Target: Histidine triad (HIT) family protein (the sequence may be one domain of it).
Target sequence: MFARADCVFCAIEAGDAPAKIVARWLDAIAFTPLNPVTPGHTLVIPRVHVPDAVTDPAVTAATMHRAAGFAHEAFDHCNLITSVGEPATQTVFHLHIHVVPRTAGDGLLLPWTPQHAARYLTQD
Starting binder, a 65-residue minibinder: SLREASDEVTADVYEQVYPKADPETQVKIKALFEATMASDDLAERKRLMSKLLETGGMPGLMNQN

Structure prediction before any mutation:
């Protein structure tokens, strides 16, 4: 296991920073983000430090395995989202998968949610 | 509800931060916690929790994207 002293998610994994832990596995943990966007919003992270989903695909696959199993047990509908890099809104460079439970009309936007339909409305 | 989820994580984090602080800092942390729990403005709650964590020695923890 490899941890970074300057990583807030490594600190959470080590028990050195506060988090509401909702699940623990041999290779990952799940916790509630401090500003959840829906009821049940969960972050799933590997215990080992890798910066994003594309740096070490084996770690990503194992982490996604845990996220998918957690979501399967907990929610009927969700998004599983991971962002790679600051332009994609990543601010903590420790791989994390957002499990975002969804319900009809909850108002959360995705790349294909109607705000992109305006692009087509301006095309004659 | 989203308010319930926010209240639960806020309370859980407070319970982990408060006991580790000295008495003077505990007064500040408790005041920030109470203000956060009383607010229904998500932007204000985020700002107050960020300040709570900074006061507790954990600046930057609030940004988790």
């Amino acid at each position: 296991m490899f941890a970074r002293a300057d990583c807030v998610f490594c600190a959470i994994e080590a028990g050195d920073a506060p988090a509401k832990i909702v699940a623990r596995w041999l290779d990952a943990i799940a916790f509630t983000p401090l500003n959840p966007v829906t009821p049940g919003h969960t972050l799933v992270i590997p215990r080992v430090h890798v910066p994003d989903a594309v740096t070490d695909p084996a770690v990503t696959a194992a982490t996604m395995h845990r996220a998918a199993g957690f979501a399967h047990e907990a929610f009927d509908h969700c998004n599983l989202i991971t962002s790679v890099g600051e332009p994609a809104t990543q601010t903590v460079f420790h791989l994390h998968i957002h499990v975002v439970p969804r319900t009809a009309g909850d108002g959360l936007l995705l790349p294909w949610t109607p705000q992109h339909a305006a692009r087509y409305l301006t095309q004659d | 509800s989203l308010r319930e989820a926010s209240d639960e994580v806020t309370a859980d984090v407070y319970e982990q931060v408060y006991p580790k602080a000295d008495p003077e800092t505990q007064v500040k942390i408790k005041a920030l916690f109470e203000a956060t729990m009383a607010s229904d403005d998500l932007a204000e709650r985020k700002r107050l929790m960020s300040k709570l964590l900074e006061t507790g020695g954990m600046p930057g923890l609030m940004n988790q994207n």
Every structure and every effect below is computed by a structural model, not measured, so read each as likely but unverified.

### Y18F

Q: The first mutant changes one residue in the binder's helix 1. Y18 has no steady contact with the target, and the mutation to phenylalanine removes only its hydroxyl. Does Y18F leave binding unchanged?

A: No, predicted binding goes up, by a clear margin, and Y18F becomes the current lead. F18 has no steady target contact either, though the modelled pose shifts. The contacts don't explain the gain; at most, they suggest that the lost hydroxyl had no partner on the target to miss.

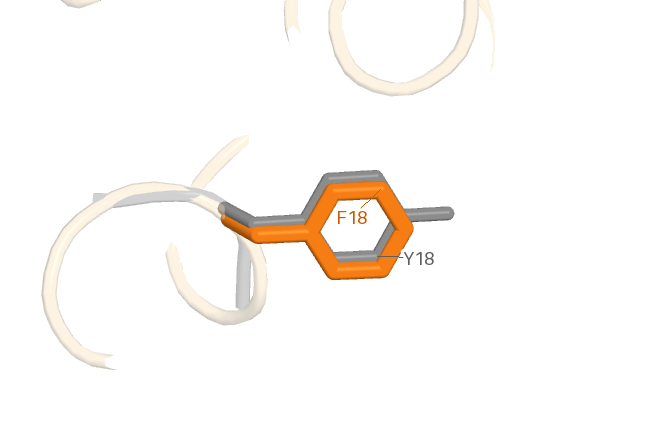
Close-up of Y18F, with the old side chain in gray and the new one in orange; target residues are blue in these views, but none is close enough to be drawn here. The close-ups each come from a single predicted structure, whose polar contacts are dashed; the text follows the consensus of the predictions, so the two can differ.

### V9A

Q: V9 sits in the binder's helix 1, where its side chain rests against K20, T32 and L34 of the target. The mutation trims it to alanine. Is binding to the target enhanced by the V9A variant?

A: No, it is predicted to be strongly diminished, and the current lead stays Y18F. A9 keeps only L34. Nearby, the binder's D12 loses K20, Q16 loses its hydrogen bond to the backbone of A19, and V17 loses P18. E8 gains a salt bridge with K20, L2 reaches P39, and N63 gains a backbone hydrogen bond to T91, yet these don't compensate. Alanine is probably too small to fill the space valine occupies.

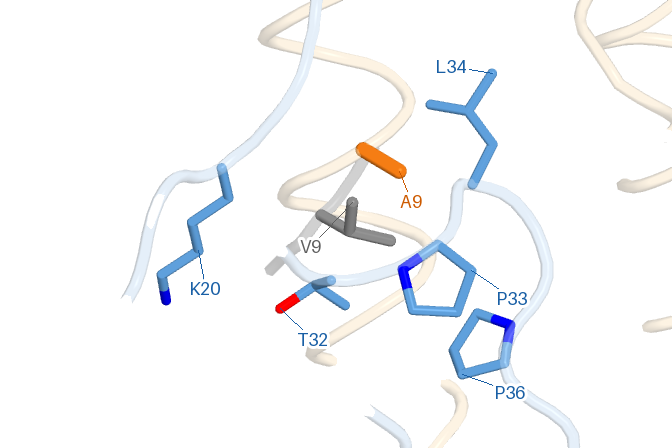
Close-up of V9A, with target residues K20, T32, P33, L34 and P36.

### S50D/M58Y

Q: This mutant carries two mutations. S50, in the binder's helix 3, has no steady target contact and becomes aspartate. M58, in the loop after that helix, lies against the target's P18 and becomes tyrosine. Is S50D/M58Y an upgrade?

A: Yes, a large upgrade by prediction, and the current lead is now Y18F/S50D/M58Y. D50 still has no steady target contact, while Y58 covers both A17 and P18. Elsewhere on the binder, V9 adds P36 and V13 adds A19. An aromatic ring is a good partner for proline, which may be part of the reason, but this mutant alone can't divide the credit between the two mutations.

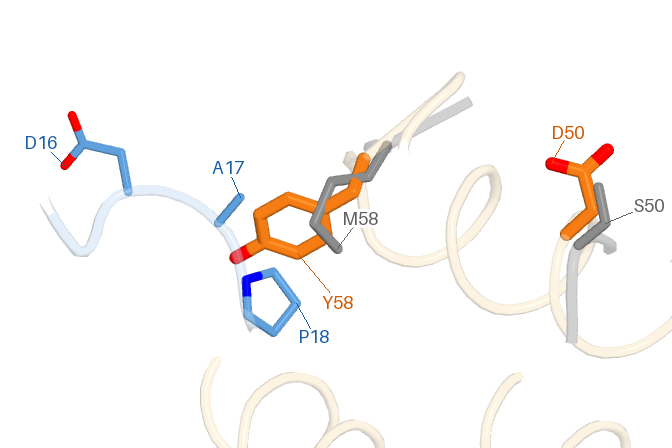
Close-up of S50D/M58Y, with target residues D16, A17 and P18.

### V17P

Q: V17 lies in the binder's helix 1, with its side chain against the target's P18. The mutation puts a proline there. Could V17P weaken the interaction with the target?

A: Yes, it likely weakens it severely, and the current lead is unchanged. The model can't place this mutant on the target with any confidence, so there are no new contacts to read. The likely reason is that proline fits poorly within a helix, and this helix supplies many of the binder's contacts.

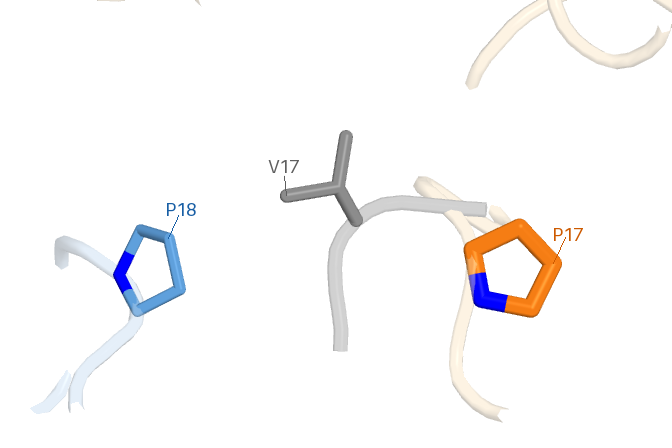
Close-up of V17P, with the variant laid onto the earlier design's pose and target residue P18 drawn.

### N63L

Q: N63 is in the binder's C-terminal loop, where it hydrogen-bonds to the target's T91. The mutation swaps this polar side chain for a greasy one. Does N63L improve complementarity at the interface with the target?

A: No, predicted binding is about unchanged, and the current lead stays. L63 makes only light contact with V8, T91 and V92. It can't replace the hydrogen bond with its side chain, so that bond probably contributes little, or the new greasy contacts offset its loss.

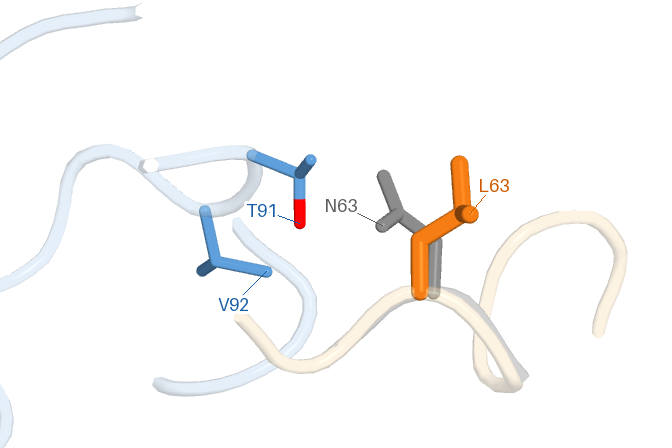
Close-up of N63L, with target residues T91 and V92.

### Y58K/Q64T

Q: Two loop residues of the binder change together. Y58 covers the target's A17 and P18. Q64 sits against F9 and L34, and its side chain hydrogen-bonds to the backbone of L34. Does Y58K/Q64T leave binding unchanged?

A: No, predicted binding goes down, and by a lot; the current lead stays. Neither K58 nor T64 keeps a steady target contact, and the binder settles in a different pose. Lysine brings a charge and no ring, and threonine is shorter than glutamine, so both contact points may suffer. This mutant can't say which mutation does more harm.

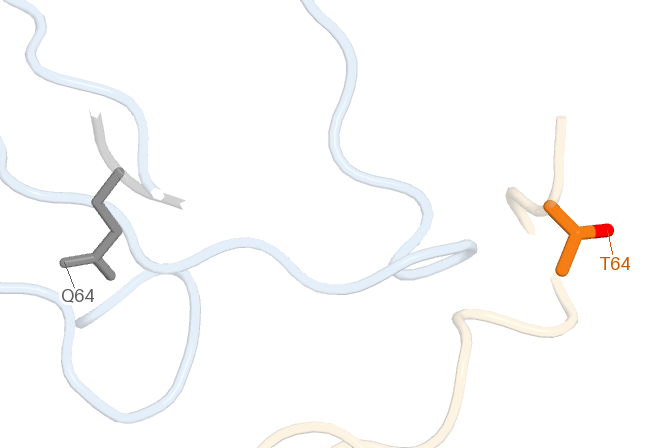
Close-up of Q64T, with the old binder laid onto the new pose; no target residue is close enough to be drawn.

### N63H

Q: Position 63 in the binder's loop comes up again. In the current lead, N63 still hydrogen-bonds to the target's T91, and this time the mutation is to histidine. Is binding to the target enhanced by the N63H variant?

A: No, it is predicted to be essentially unaltered, so the current lead stays. H63 makes slight contact with T91 and V92, and the hydrogen bond is gone. Together with N63L, this suggests a tolerant position, where a greasy or a ringed side chain does about as well as asparagine.

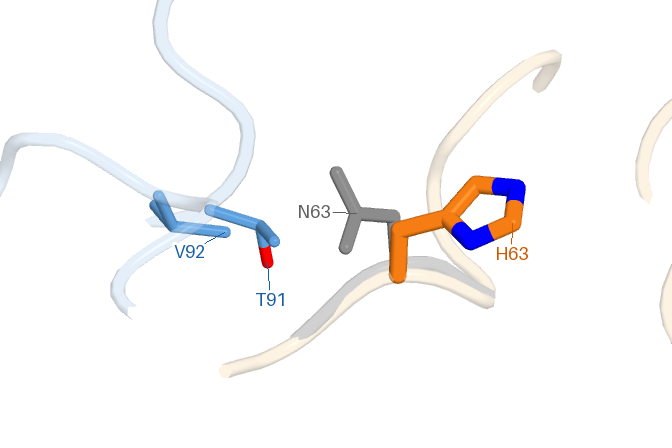
Close-up of N63H, with target residues T91 and V92.

### E8L

Q: E8, in the binder's helix 1, grazes the target's K20. The mutation replaces its negative charge with a greasy side chain. Is E8L an upgrade?

A: No, more of a sidegrade by prediction, and the current lead is kept. L8 grazes K20 just as E8 does, and N63 now hydrogen-bonds to the backbone of T91. An acid near a lysine looks sensible on charge alone, but here the contact is so light that losing the charge seems to cost little.

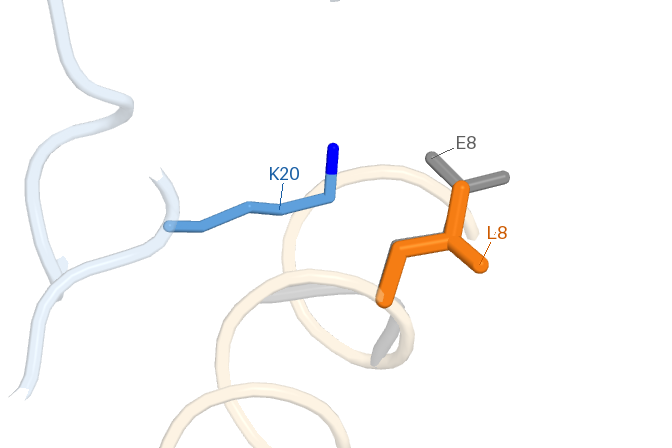
Close-up of E8L, with target residue K20.

### L53Y

Q: L53, in the binder's helix 3, lightly meets the target's P18 and L34. The mutation to tyrosine adds bulk and a hydroxyl. Could L53Y weaken the interaction with the target?

A: Yes, it likely weakens it greatly, and the current lead stays. That is surprising from the contacts, because Y53 presses against V8, P18 and L34 and hydrogen-bonds to the backbone of P18. The binder's P59 also gains V8, and N63 gains contact and a backbone hydrogen bond with T91. Against this, V13 loses A19, and L61 loses I12 and A17. Perhaps the larger side chain crowds its neighbours, but the contacts don't settle it.

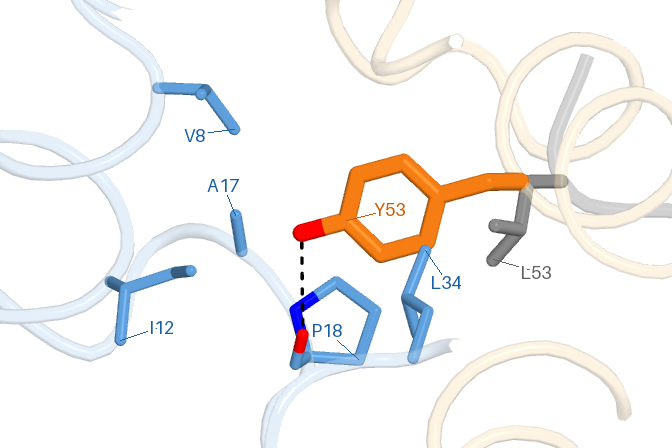
Close-up of L53Y, with target residues V8, I12, A17, P18 and L34.

### L42N

Q: L42 is in the binder's helix 3 and has no steady contact with the target. The mutation turns this greasy residue into a polar one. Does L42N improve complementarity at the interface with the target?

A: Yes, predicted binding improves clearly, and the current lead becomes Y18F/L42N/S50D/M58Y. N42 lightly touches the target's N35. A polar side chain is better company for an asparagine than leucine is, though so slight a contact may not account for the whole gain.

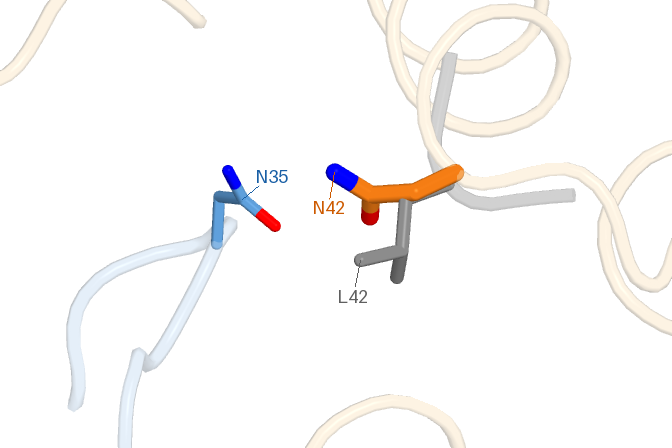
Close-up of L42N, with target residue N35.

### K46S/Y58P

Q: This mutant pairs a helix 3 mutation with a loop mutation. The binder's K46 lies against the target's N35 and becomes serine; Y58 covers A17 and P18 and becomes proline. Does K46S/Y58P leave binding unchanged?

A: No, predicted binding drops sharply, and the current lead stays. The model finds no placement it trusts, so the new residues' contacts can't be read. Serine is much shorter than lysine, and proline has no aromatic ring to offer P18. Either loss could matter, and the pair doesn't separate them.

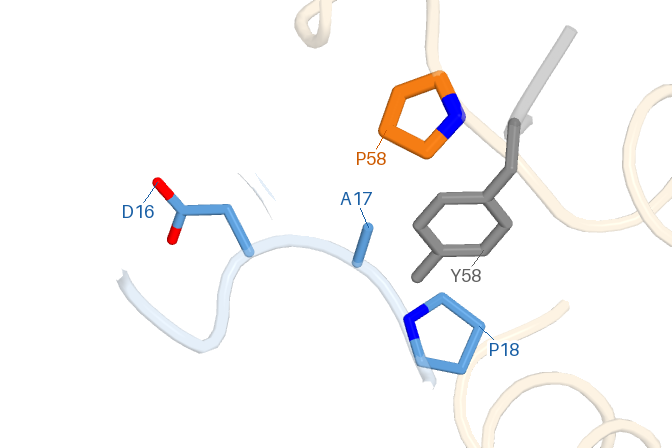
Close-up of Y58P, with the variant laid onto the earlier design's pose and target residues D16, A17 and P18.

### L2V/V9R

Q: Both mutations fall in the binder's helix 1. L2 rests on the target's P36, V37 and T38 and becomes valine. V9 rests on T32, L34 and P36 and becomes arginine. Is binding to the target enhanced by the L2V/V9R variant?

A: No, it is predicted to be heavily diminished, and the current lead stays. V2 has no steady target contact, and R9 keeps only P36. The binder's E8 loses its salt bridge with K20, D12 loses K20 as well, and V13 loses P18, while N63 gains contact with T91. A charged arginine probably suits this greasy spot poorly, but the share due to the shorter V2 is unknown.

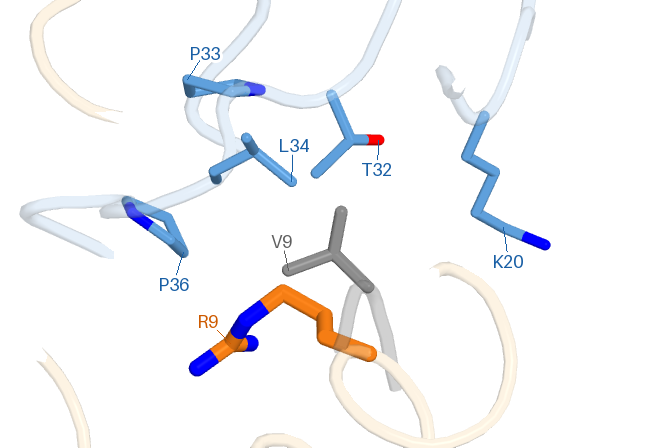
Close-up of V9R, with target residues K20, T32, P33, L34 and P36.

### Q64N

Q: Q64, in the binder's loop, sits against the target's F9 and L34, and its side chain hydrogen-bonds to the backbone of L34. The mutation keeps the amide but shortens the side chain. Is Q64N an upgrade?

A: No, a plain downgrade by prediction, and the current lead stays. N64 moves to P33 and L43, and its backbone hydrogen-bonds to H96 and H98. Elsewhere, V9 gains K20, M49 gains L34, and N63 hydrogen-bonds to the backbone of T91. Despite these gains, the contacts with F9 and L34 are lost, probably because asparagine is too short to keep them.

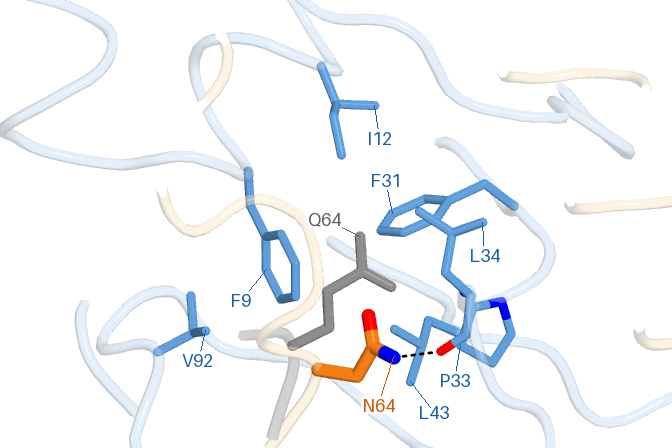
Close-up of Q64N, with target residues F9, I12, F31, P33, L34, L43 and V92.

### Q64M

Q: The same binder position now takes methionine, similar in length to glutamine but without the amide. Q64 still starts from F9, L34 and the hydrogen bond to L34's backbone. Could Q64M weaken the interaction with the target?

A: Yes, it likely weakens it, again plainly, and the current lead stays. M64 reaches F9, F31, P33 and L43, a greasy set, while V9 gains K20, N63 gains T91 and K46 loses N35. Methionine's side chain can't make the hydrogen bond to L34. Q64N loses that bond too, so it may be what matters here.

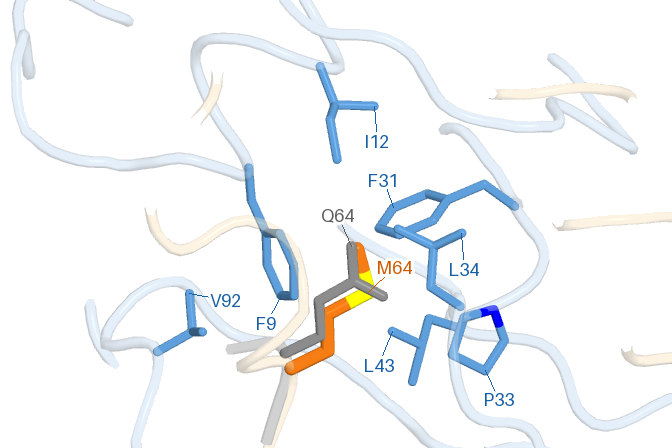
Close-up of Q64M, with target residues F9, I12, F31, P33, L34, L43 and V92.

### Y58M

Q: This mutation puts the starting design's methionine back at loop position 58, while D50 and the lead's other changes remain. Y58 covers the target's A17 and P18. Does Y58M improve complementarity at the interface with the target?

A: No, predicted binding worsens greatly, and the current lead stays. M58 touches P18 but not A17. The binder's E8 loses its salt bridge with K20, V13 loses A19, and L61 loses I12. With position 58 changed alone, the tyrosine now looks important in its own right, plausibly because its flat ring suits P18 better than a flexible methionine does.

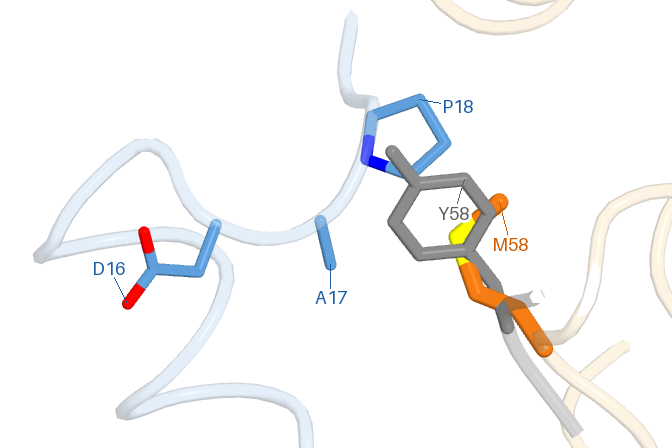
Close-up of Y58M, with target residues D16, A17 and P18.

### P19S

Q: P19, in the binder's helix 1, has no steady contact with the target. The mutation makes it a small polar serine. Does P19S leave binding unchanged?

A: Yes, predicted binding is about unchanged, and the current lead stays. S19 has no steady target contact either, so the interface has little reason to notice the swap.

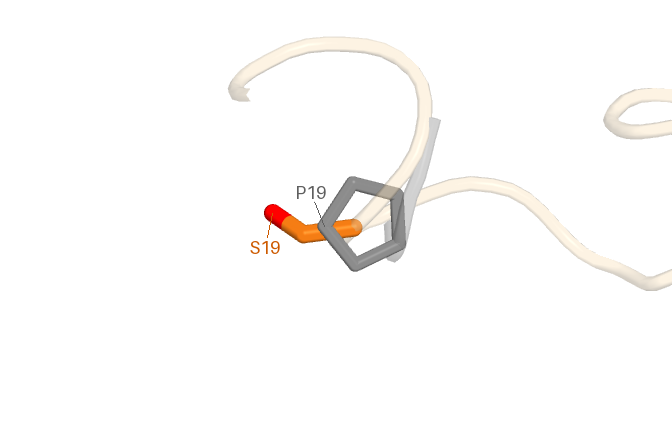
Close-up of P19S; no target residue is close enough to be drawn.

### D12Y/N65H

Q: One mutation is in the binder's helix 1 and the other at its C-terminal end. D12 lies against the target's K20 and becomes tyrosine. N65 hydrogen-bonds through its backbone to T91 and V92 and becomes histidine. Is binding to the target enhanced by the D12Y/N65H variant?

A: No, it is predicted to be severely diminished, and the current lead stands. The model has no reliable placement for this mutant. Tyrosine lacks the negative charge that suits K20, which may contribute, but the effect of N65H can't be told apart from it.

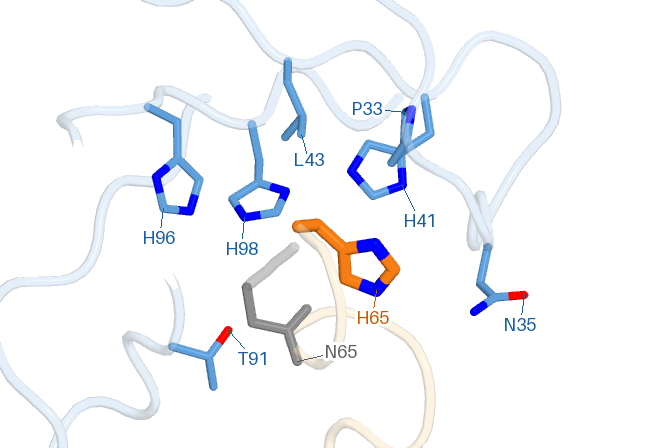
Close-up of N65H, with target residues P33, N35, H41, L43, T91, H96 and H98.

### The best design

The best design overall is Y18F/L42N/S50D/M58Y, predicted to bind far better than the starting binder.
Final sequence: SLREASDEVTADVYEQVFPKADPETQVKIKALFEATMASDDNAERKRLMDKLLETGGYPGLMNQN

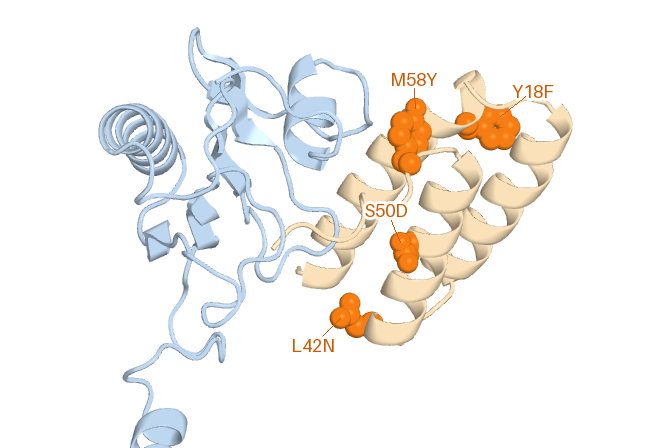
The whole final complex, with the target in pale blue, the binder in pale orange, and the side chains that differ from the start as orange spheres.

### What this target wants from a binder

Q: Which positions carry the interface, and what does each need?

A: The predictions favor a greasy face on helix 1 that meets the target's P18, T32, L34 and P36. V9 matters most clearly: alanine there is costly, and arginine fails too, though alongside L2V. V17 should not become proline. At position 58 they favor an aromatic tyrosine over A17 and P18; methionine is much worse, and lysine and proline also fail, each in a pair. At position 64 they favor glutamine, long enough for F9 and L34 and able to hydrogen-bond to L34's backbone.

Some positions look tolerant. Asparagine, leucine and histidine score alike at 63, as do glutamate and leucine at 8. Away from the main contacts, Y18F and L42N help and P19S is neutral, so quiet positions are still worth testing. The value of S50D by itself remains unknown, as do the separate roles of L2, D12, K46 and N65.

What to avoid, on these predictions, is shrinking V9, putting proline into helix 1 at position 17, giving up the ring at 58, or enlarging L53 to tyrosine. That last case, like Q64M, carries a broader caution: more contacts with the target don't guarantee stronger predicted binding.